The target is a DUF7884 domain-containing protein from the bacterial candidate phyla. Its site is mostly helical, with aromatic and aliphatic side chains among polar and charged ones.

Target sequence: MIARLLPSPTAARAAAILREVFSGIQGPLSFRLWDGTGVPLSGDKPLCMVAIKSPEAFLHLIRNPSPYHFAEAYVQGKIDLEGDLFSVMPVANQLEEVRLPLLQKLRLVLSLWRR

Starting binder, a minibinder of 84 residues: MSEESRRIVERMEKFYEALFEMFMEIREERRRYGRVDEERKRELKRFLRIFKRILKKYRFKSEEARRIVRFLDNQADFMLEELA

The predicted pose of the binder on its target:
Amino acid sequence: MIARLLPSPTAARAAAILREVFSGIQGPLSFRLWDGTGVPLSGDKPLCMVAIKSPEAFLHLIRNPSPYHFAEAYVQGKIDLEGDLFSVMPVANQLEEVRLPLLQKLRLVLSLWRR
Amino acid sequence: MSEESRRIVERMEKFYEALFEMFMEIREERRRYGRVDEERKRELKRFLRIFKRILKKYRFKSEEARRIVRFLDNQADFMLEELA
């Protein structure tokens, strides 16, 4: 379990983590990563696209997901929103409700892999 | 005003525009049905308070930027009072 065993987060890796983190969360939302990779959360056409512009922005959001940090990331230009902001707010609230147990586990795994 | 400050202020204005659209939708819902979705109202109030926290985080040097932030803060207060 040494840093040489785990690469830095690629867009493909980030996509897998987003699918895991958001597996129990519903909403007409899709993510778009910095290489163009899409990560839809549900069904058909999303009402909102969340563009995560860099690996650093991704890590910022995943390490401490909250409505405040989401809004802060938007204001700082670390993420962009395309479409209906109303569709993002319920997803952010759902994430707050279930995030700690799952994301703490994933954050630990991520930390060990990035070392 | 610096380019970085301008970019941040512009995104604050866009955030405000989204919050204002939500506010207008809730007001129209109340007008049409005589009641509102209380969860959506609570969510908007939460994001208005978050917005005010973000506005306070930045200490801009430009007087123009400071005036814009003060306006946005006053608008957030107005919306919070109307939703009370």
């Amino acid at each position: 379990m040494i840093a040489r065993l785990l690469p830095s987060p690629t867009a493909a890796r980030a996509a897998a983590i987003l699918r895991e983190v958001f597996s129990g969360i519903q909403g007409p939302l899709s993510f778009r990563l910095w290489d163009g990779t899409g990560v839809p959360l549900s069904g058909d056409k999303p009402l909102c696209m969340v563009a995560i512009k860099s690996p650093e922005a991704f890590l910022h959001l995943i390490r401490n997901p909250s409505p405040y940090h989401f809004a802060e990331a938007y204001v700082q230009g670390k993420i962009d929103l395309e479409g209906d902001l109303f569709s993002v707010m319920p997803v952010a609230n759902q994430l707050e409700e279930v995030r700690l147990p799952l994301l703490q586990k994933l954050r630990l795994v991520l930390s060990l892999w990035r070392r | 005003m610096s380019e970085e400050s301008r970019r941040i202020v512009e995104r604050m204005e866009k955030f405000y525009e989204a919050l204002f659209e939500m506010f207008m939708e809730i007001r129209e819902e109340r007008r049409r049905y005589g009641r509102v979705d209380e969860e959506r109202k609570r969510e908007l109030k939460r994001f208005l308070r978050i917005f005010k926290r973000i506005l306070k985080k930045y200490r801009f040097k430009s007087e123009e930027a400071r005036r814009i932030v003060r306006f946005l803060d006053n608008q957030a207060d107005f919306m919070l009072e109307e939703l009370a």

The binder's first helix lies along target Tyr74, Val75, Leu85 and Phe86, and its second meets target Tyr68, Glu72, Met89 and Asn93. All structures and effects on binding here are computed, not measured. Each mutant is built from the reference, the best binder so far, and compared with it.

According to the structural model, p.Arg11Ala, p.Phe15Val and p.Ile50Glu together greatly decrease binding. The mutant cannot be placed reliably. In the reference, Arg11 forms a salt bridge with target Asp80, Phe15 rests against target Ala71 and Tyr74, and Ile50 covers target Pro67 and Tyr68. Shrinking two side chains and charging a nonpolar contact could each contribute.

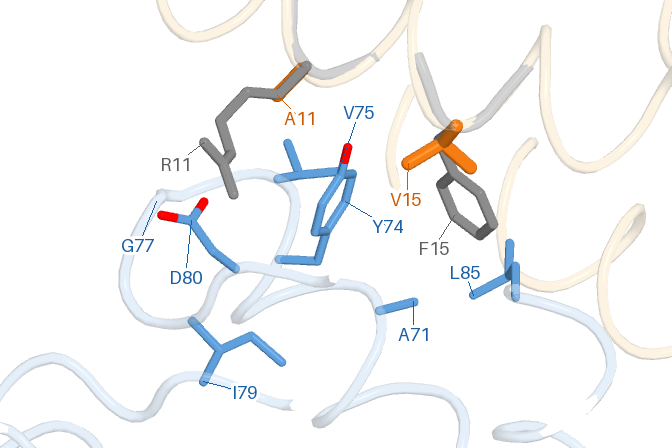
Mutations p.Arg11Ala and p.Phe15Val laid onto the reference pose near target Tyr74, Val75 and Asp80, with old side chains gray, new ones orange and target residues blue. Here and below, any dashes link polar atoms that lie close in one sampled model; a bond that most other predictions lack is treated as absent in the text.

The mutant with p.Arg11Glu, p.Arg46Tyr and p.Lys57Asn is probably a much worse binder. It too lacks a dependable pose. The positive charges that paired with target Asp80 and Glu72 are gone, as is the arginine that hydrogen-bonded to target Asn93. Glu11 might also repel that aspartate.

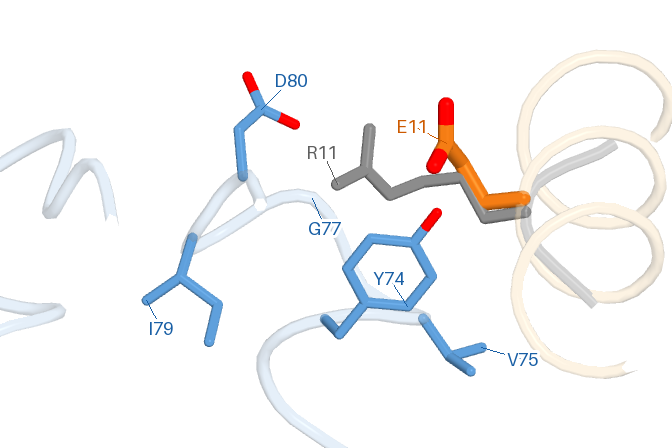
Mutation p.Arg11Glu laid onto the reference pose near target Tyr74, Ile79 and Asp80.

Set against the reference, p.Arg27Lys with p.Ile54Val gives a tie in predicted binding. Binder position 27 has no lasting target contact either way. Val54 keeps the isoleucine's contacts with target Tyr68, Ala71 and Val75, so a slightly smaller branched side chain seems to suffice.

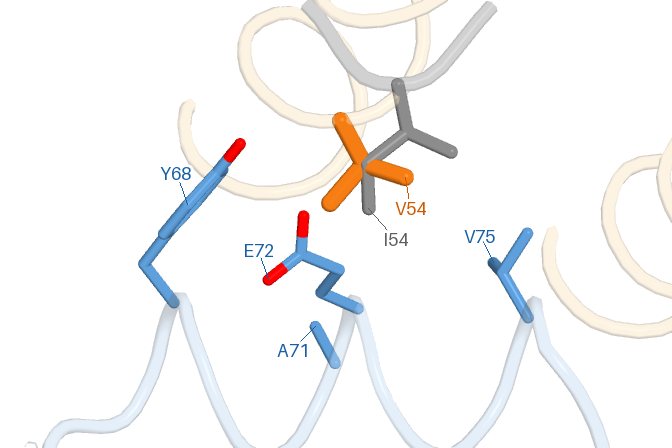
Mutation p.Ile54Val with target Tyr68, Ala71 and Val75.

Carrying p.Glu21Val, p.Met22Lys and p.Tyr58Glu, the binder forms a modelled interaction that roughly matches the reference. Position 21 stays off the interface. Lys22 loses target Met89 but still lies against target Phe86, plausibly through its hydrocarbon stem. Glu58 takes over the tyrosine's hydrogen bond to target Gln76.

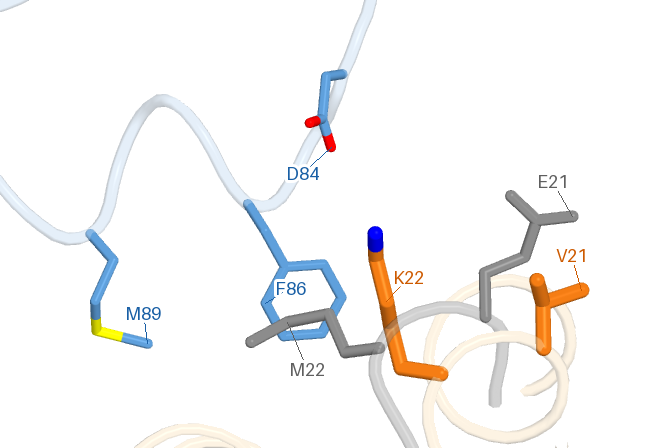
Mutations p.Met22Lys and p.Glu21Val with target Asp84, Phe86 and Met89.

Incorporating p.Arg11Gln and p.Arg40Gln is expected to leave affinity about the same. Gln11 keeps a hydrogen bond to the backbone of target Tyr74 and contact with Val75, but gives up the Asp80 salt bridge and the bond to the Ile79 backbone. It also removes a positive charge near target Lys53, which may compensate. Gln40, like the arginine, leans on target Phe86.

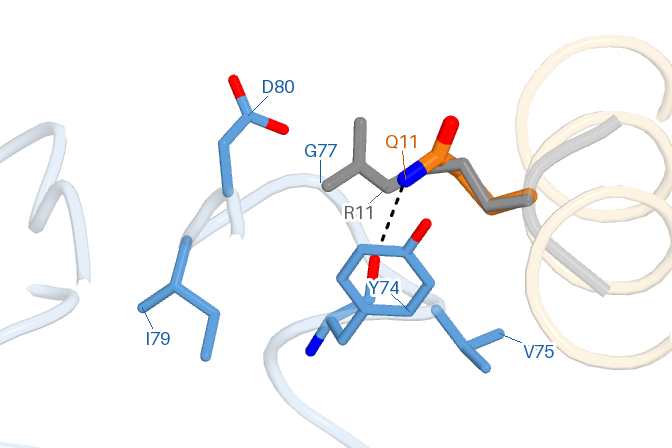
Mutation p.Arg11Gln with target Tyr74, Val75, Ile79 and Asp80.

With p.Met12Tyr and p.Glu43Asp in place, predicted binding is weaker than for the reference. Tyr12 still meets target Val75, while Asp43 keeps the hydrogen bond to target Asn93 and adds Met89. The losses lie elsewhere: binder Arg11 lets go of the target's Tyr74 side chain and Ile79 backbone, and binder Tyr58 no longer bonds to target Gln76. The ring at position 12 may be displacing its neighbours.

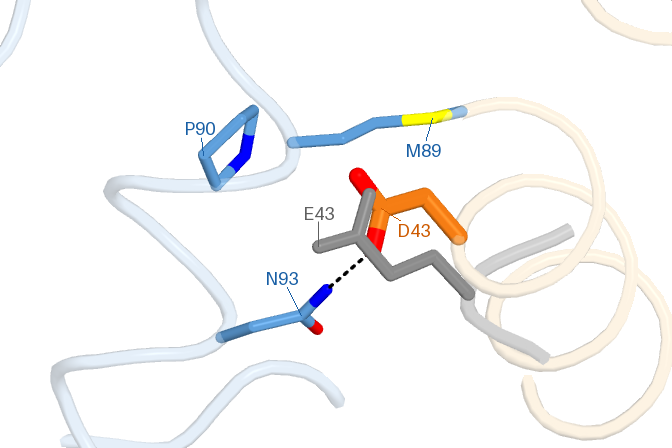
Mutation p.Glu43Asp with target Met89, Pro90 and Asn93.

The model finds that p.Ala18Phe with p.Arg46Val leaves binding essentially unaffected. Phe18 contacts target Leu85, as the alanine did, and its bulk wins no new partner. Val46 cannot form the arginine's hydrogen bond and only grazes target Asn93.

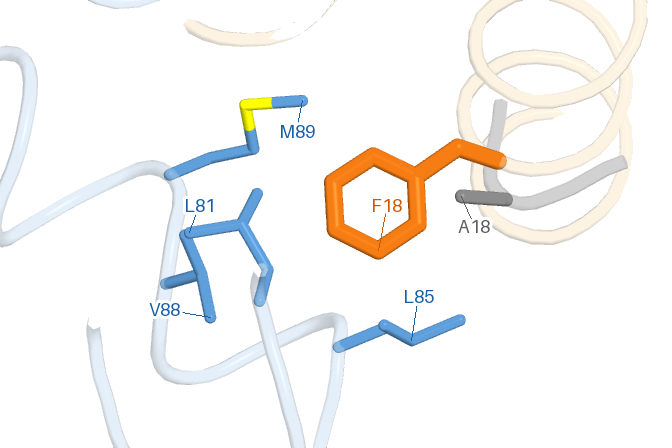
Mutation p.Ala18Phe with target Leu81, Leu85 and Met89.

Combining p.Met12Trp, p.Ala18Leu and p.Lys57His gives what is predicted to be a far worse binder. Trp12 stays against target Val75, and Leu18 adds target Tyr74 to its Leu85 contact. His57, shorter than lysine and mostly uncharged, loses the salt bridge to target Glu72 and only brushes Tyr68. That loss, or another bulky ring at position 12, could account for the drop.

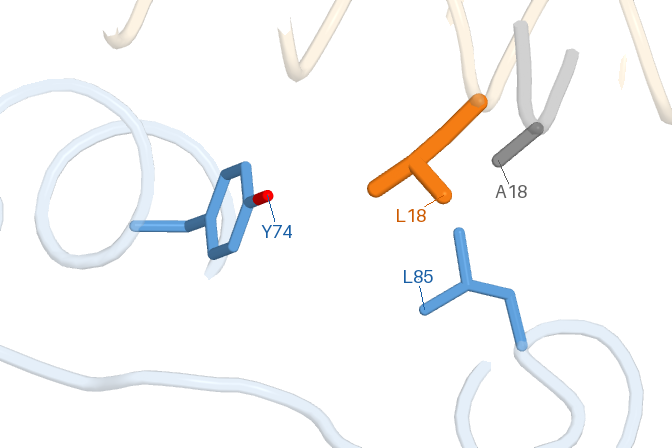
Mutation p.Ala18Leu with target Tyr74 and Leu85.

Between the reference and the mutant with p.Arg11Gly, p.Met12Gly and p.Arg53Val, computed binding is about even. The glycines hardly reach target Val75, and the Arg11 network disappears. However, binder Lys14 now meets target Tyr74 and forms a salt bridge with Asp80, apparently standing in for the arginine. Binder Val53 preserves the contact with target Tyr68.

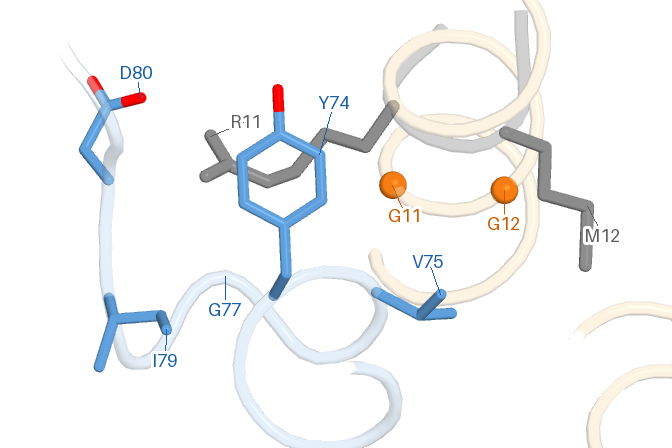
Mutations p.Arg11Gly and p.Met12Gly with target Tyr74, Val75 and Asp80.

A binder carrying p.Phe15Gln and p.Lys57His is predicted to interact more weakly than the reference. Gln15 keeps target Tyr74 but loses Ala71, putting a polar amide where a ring met nonpolar surface. His57 again fails to form the salt bridge with target Glu72. Either loss could be responsible.

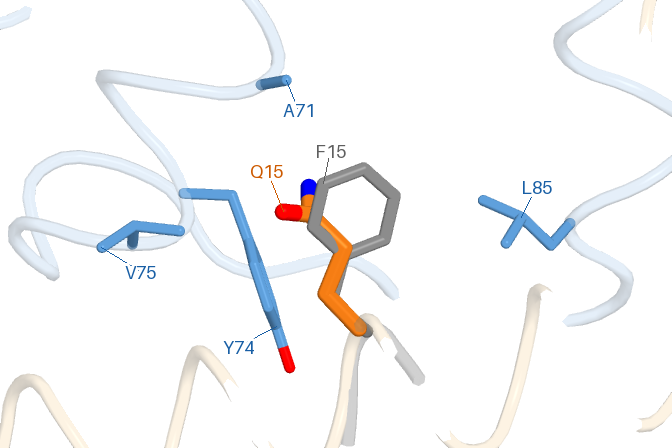
Mutation p.Phe15Gln with target Ala71, Tyr74 and Val75.

Introducing p.Arg40Trp and p.Phe47Lys is expected to reduce affinity. Trp40 contacts target Met89 instead of Phe86. Phe47 sat against that methionine, whereas Lys47 only skims it and target Ala92. A charged side chain is probably a poor match for this nonpolar patch.

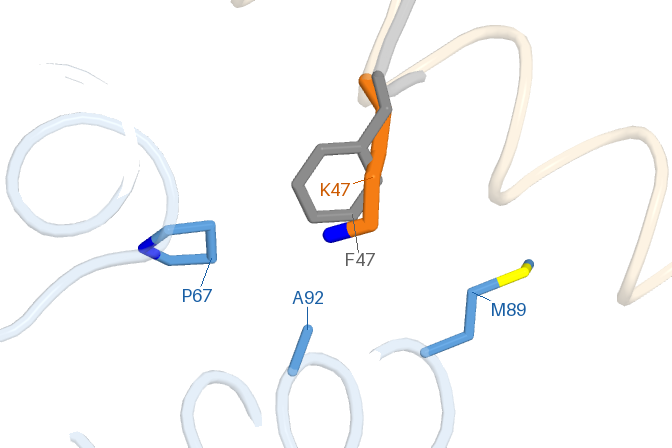
Mutation p.Phe47Lys with target Pro67, Met89 and Ala92.

With p.Glu10Asp and p.Ala18Met in place, modelled binding is stronger than for the reference. Position 10 makes no persistent target contact before or after. Where Ala18 met target Leu85, Met18 reaches Tyr74 and Leu81, suggesting that a long, flexible side chain fills nonpolar space there. Binder Lys14 also gains target Tyr74, and binder Ile54 gains target Glu72. Both mutations carry forward into the new reference.

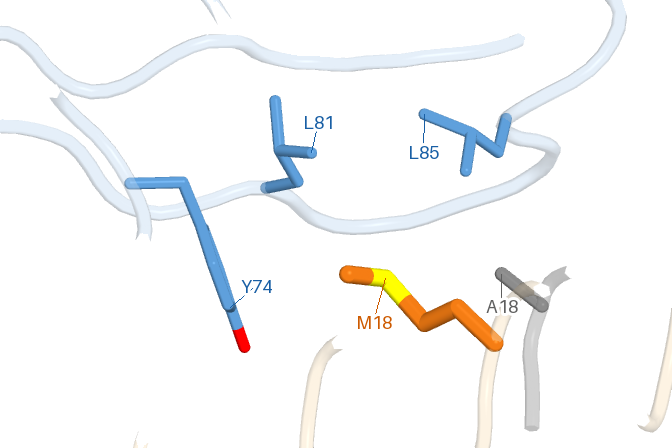
Mutation p.Ala18Met with target Tyr74, Leu81 and Leu85.

According to the model, p.Leu44Gly with p.Ile54Phe sharply decreases binding. Position 44 has only glancing contact with target Met89 in either form, though glycine may destabilize the second helix. Phe54 retains target Tyr68, Glu72 and Val75 but loses Ala71, as if the ring cannot settle as deeply as isoleucine. Binder Met12, Lys14 and Met22 also lose contacts.

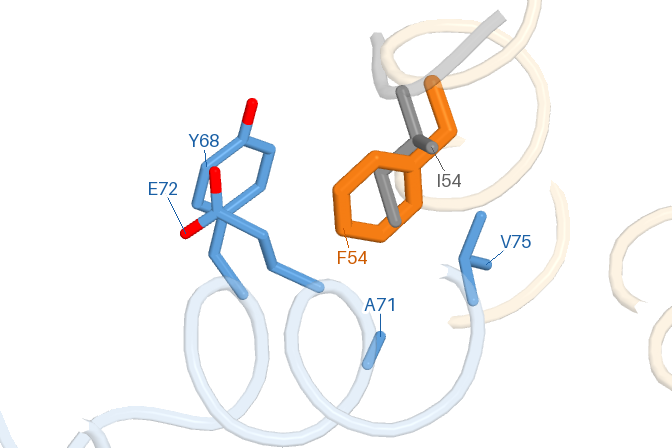
Mutation p.Ile54Phe with target Tyr68, Ala71, Glu72 and Val75.

Together, p.Arg40Lys, p.Glu43Gly and p.Phe47His are predicted to be a neutral change. Lys40 stays against target Phe86, and His47 keeps a ring against target Met89. Gly43 gives up the glutamate's hydrogen bond to target Asn93 and most of its contact with Met89, while binder Glu39 gains target Pro90.

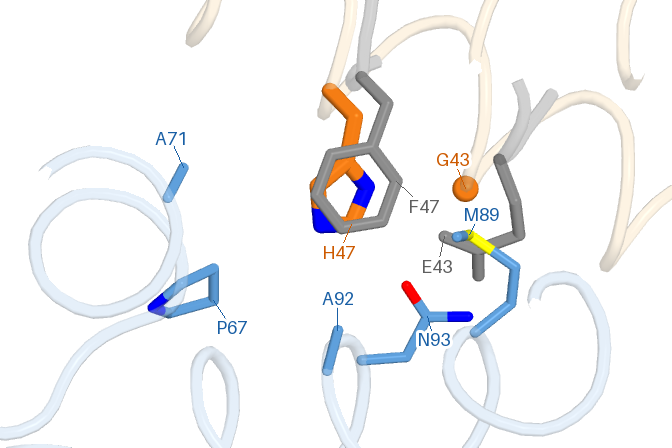
Mutations p.Phe47His and p.Glu43Gly with target Met89, Ala92 and Asn93.

Comparing p.Met22Val, p.Arg27Met and p.Glu43Gly with the reference, the predicted advantage in binding goes to the mutant. Val22 retains the methionine's contacts with target Leu85, Phe86 and Met89, and position 27 remains off the interface. Gly43 again drops the bond to target Asn93, but the backbone of binder Glu39 now bonds to that residue. Binder Glu39 and Arg40 gain target Pro90 and Met89, respectively, although binder Arg46 loses a salt bridge to target Glu96.

Smaller side chains may let the helices sit closer, but glycine also appeared in the preceding tie and cannot take the credit alone. All three mutations join the reference.

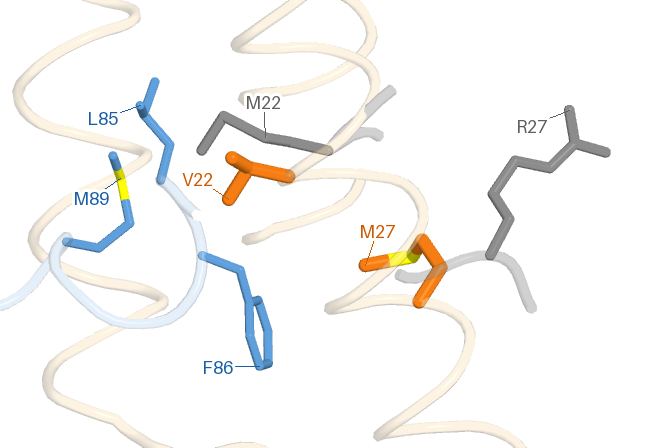
Mutations p.Met22Val and p.Arg27Met with target Leu85, Phe86 and Met89.

Carrying p.Lys14Pro, p.Arg42His and p.Arg46Ser, the binder has a weaker modelled interaction than the reference. Pro14 largely loses target Tyr74 and may distort the first helix. His42 keeps the contact with target Asn93. Arg46 spanned target Pro67, Ala92 and Glu96 and bonded to Asn93, whereas Ser46 scarcely reaches the asparagine. Valine was tolerated here in an earlier reference, so the serine's share of the loss is uncertain.

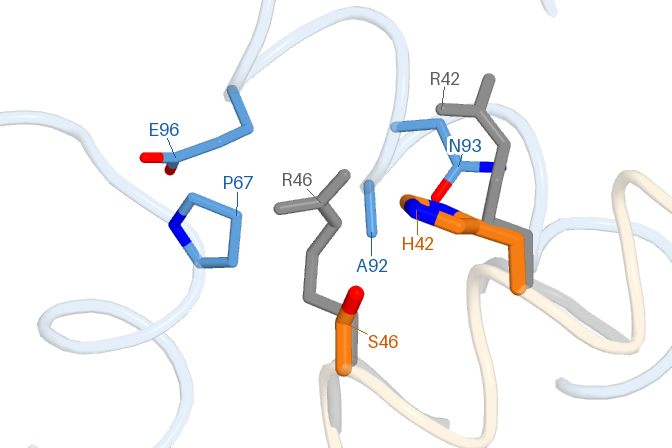
Mutations p.Arg46Ser and p.Arg42His with target Pro67, Ala92, Asn93 and Glu96.

Incorporating p.Arg7His and p.Arg40Glu should, by the model, hardly alter affinity. His7 brushes target Gln76 and Gly77, where the arginine had no stable contact. Glu40 loses target Met89 and Pro90 but keeps Phe86, so positive charge appears unnecessary at this position.

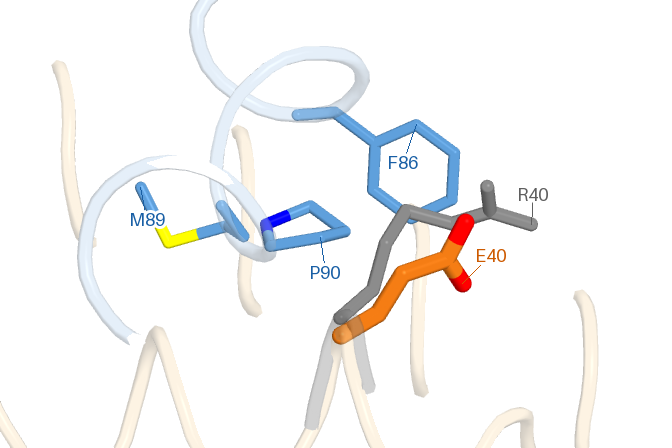
Mutation p.Arg40Glu with target Phe86, Met89 and Pro90.

With p.Arg11His and p.Arg53Met in place, predicted binding is about the same as for the reference. His11 lies against target Val75 and hydrogen-bonds to its backbone, shedding both the arginine's Asp80 salt bridge and its like-charge approach to target Lys53. Binder Met53 keeps the contact with target Tyr68, which seems to need little more than a hydrocarbon surface.

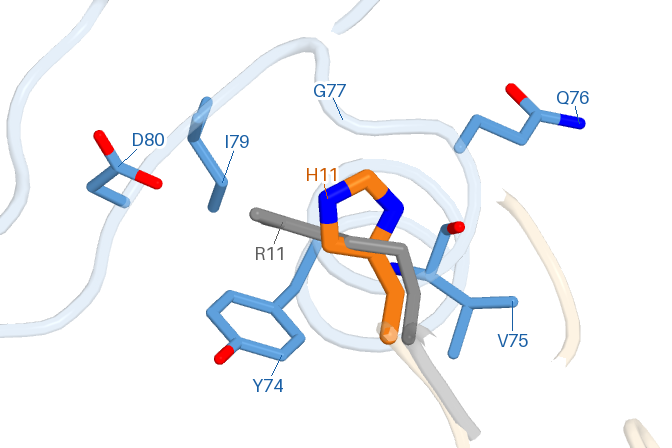
Mutation p.Arg11His with target Tyr74, Val75 and Asp80.

In the structural model, p.Arg42Lys, p.Phe47Leu and p.Ile54Glu greatly decrease binding. Lys42 still meets target Asn93. Leu47 keeps target Met89 and Ala92 but falls short of Pro67 and Ala71. Glu54 loses target Tyr68 and Ala71 and brings a negative charge beside target Glu72, which is likely repulsive. The hydrogen bond from binder Tyr58 to target Gln76 also disappears.

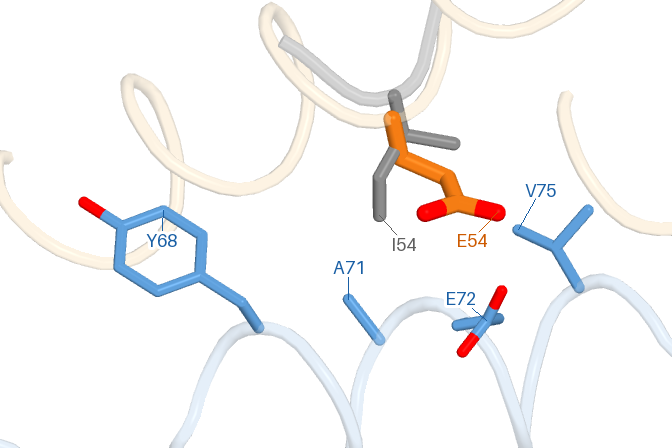
Mutation p.Ile54Glu with target Tyr68, Ala71, Glu72 and Val75.

The best design overall carries p.Glu10Asp, p.Ala18Met, p.Met22Val, p.Arg27Met and p.Glu43Gly. It is predicted to bind far better than the starting binder, with a confidently modelled interface.

Final sequence: MSEESRRIVDRMEKFYEMLFEVFMEIMEERRRYGRVDEERKRGLKRFLRIFKRILKKYRFKSEEARRIVRFLDNQADFMLEELA

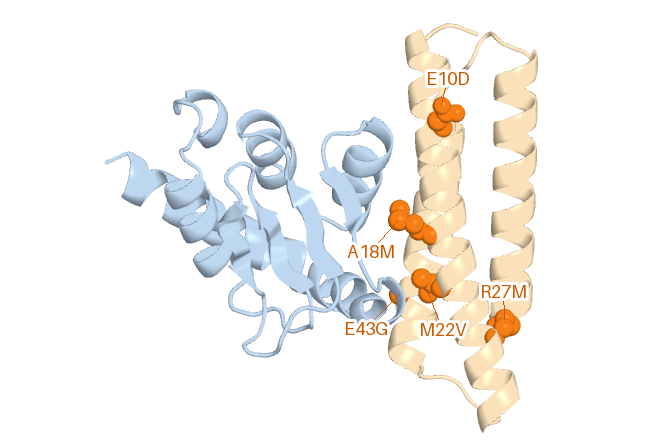
The final complex, with the target pale blue, the binder pale orange and side chains that differ from the start as orange spheres.

Against this target, the predictions favor a well-fitted nonpolar core, though all mutations were made in combination and individual roles are inferred. On the binder's first helix, that means phenylalanine at 15 against target Ala71 and Tyr74, flexible methionine at 18 reaching target Tyr74, Leu81 and Leu85, and valine at 22 beside target Phe86 and Met89. On the second, it means a ring at 47 against target Met89, isoleucine at 50 over target Pro67 and Tyr68, and isoleucine or valine at 54 against target Ala71 and Val75.

Around that core, the predictions favor binder Lys57 paired with target Glu72, since every mutant lacking it fares worse. The final design also holds target Asn93 through binder Glu39 and Arg46, with glycine at 43. Binder positions 11, 40 and 53 accept several kinds of side chain, despite the many contacts of Arg11. The changes to avoid, judging by the mutants predicted to bind worse, are large aromatics at binder positions 12, 40 and 54, smaller or polar replacements at 15, charges at 47, 50 and 54, and proline within the first helix.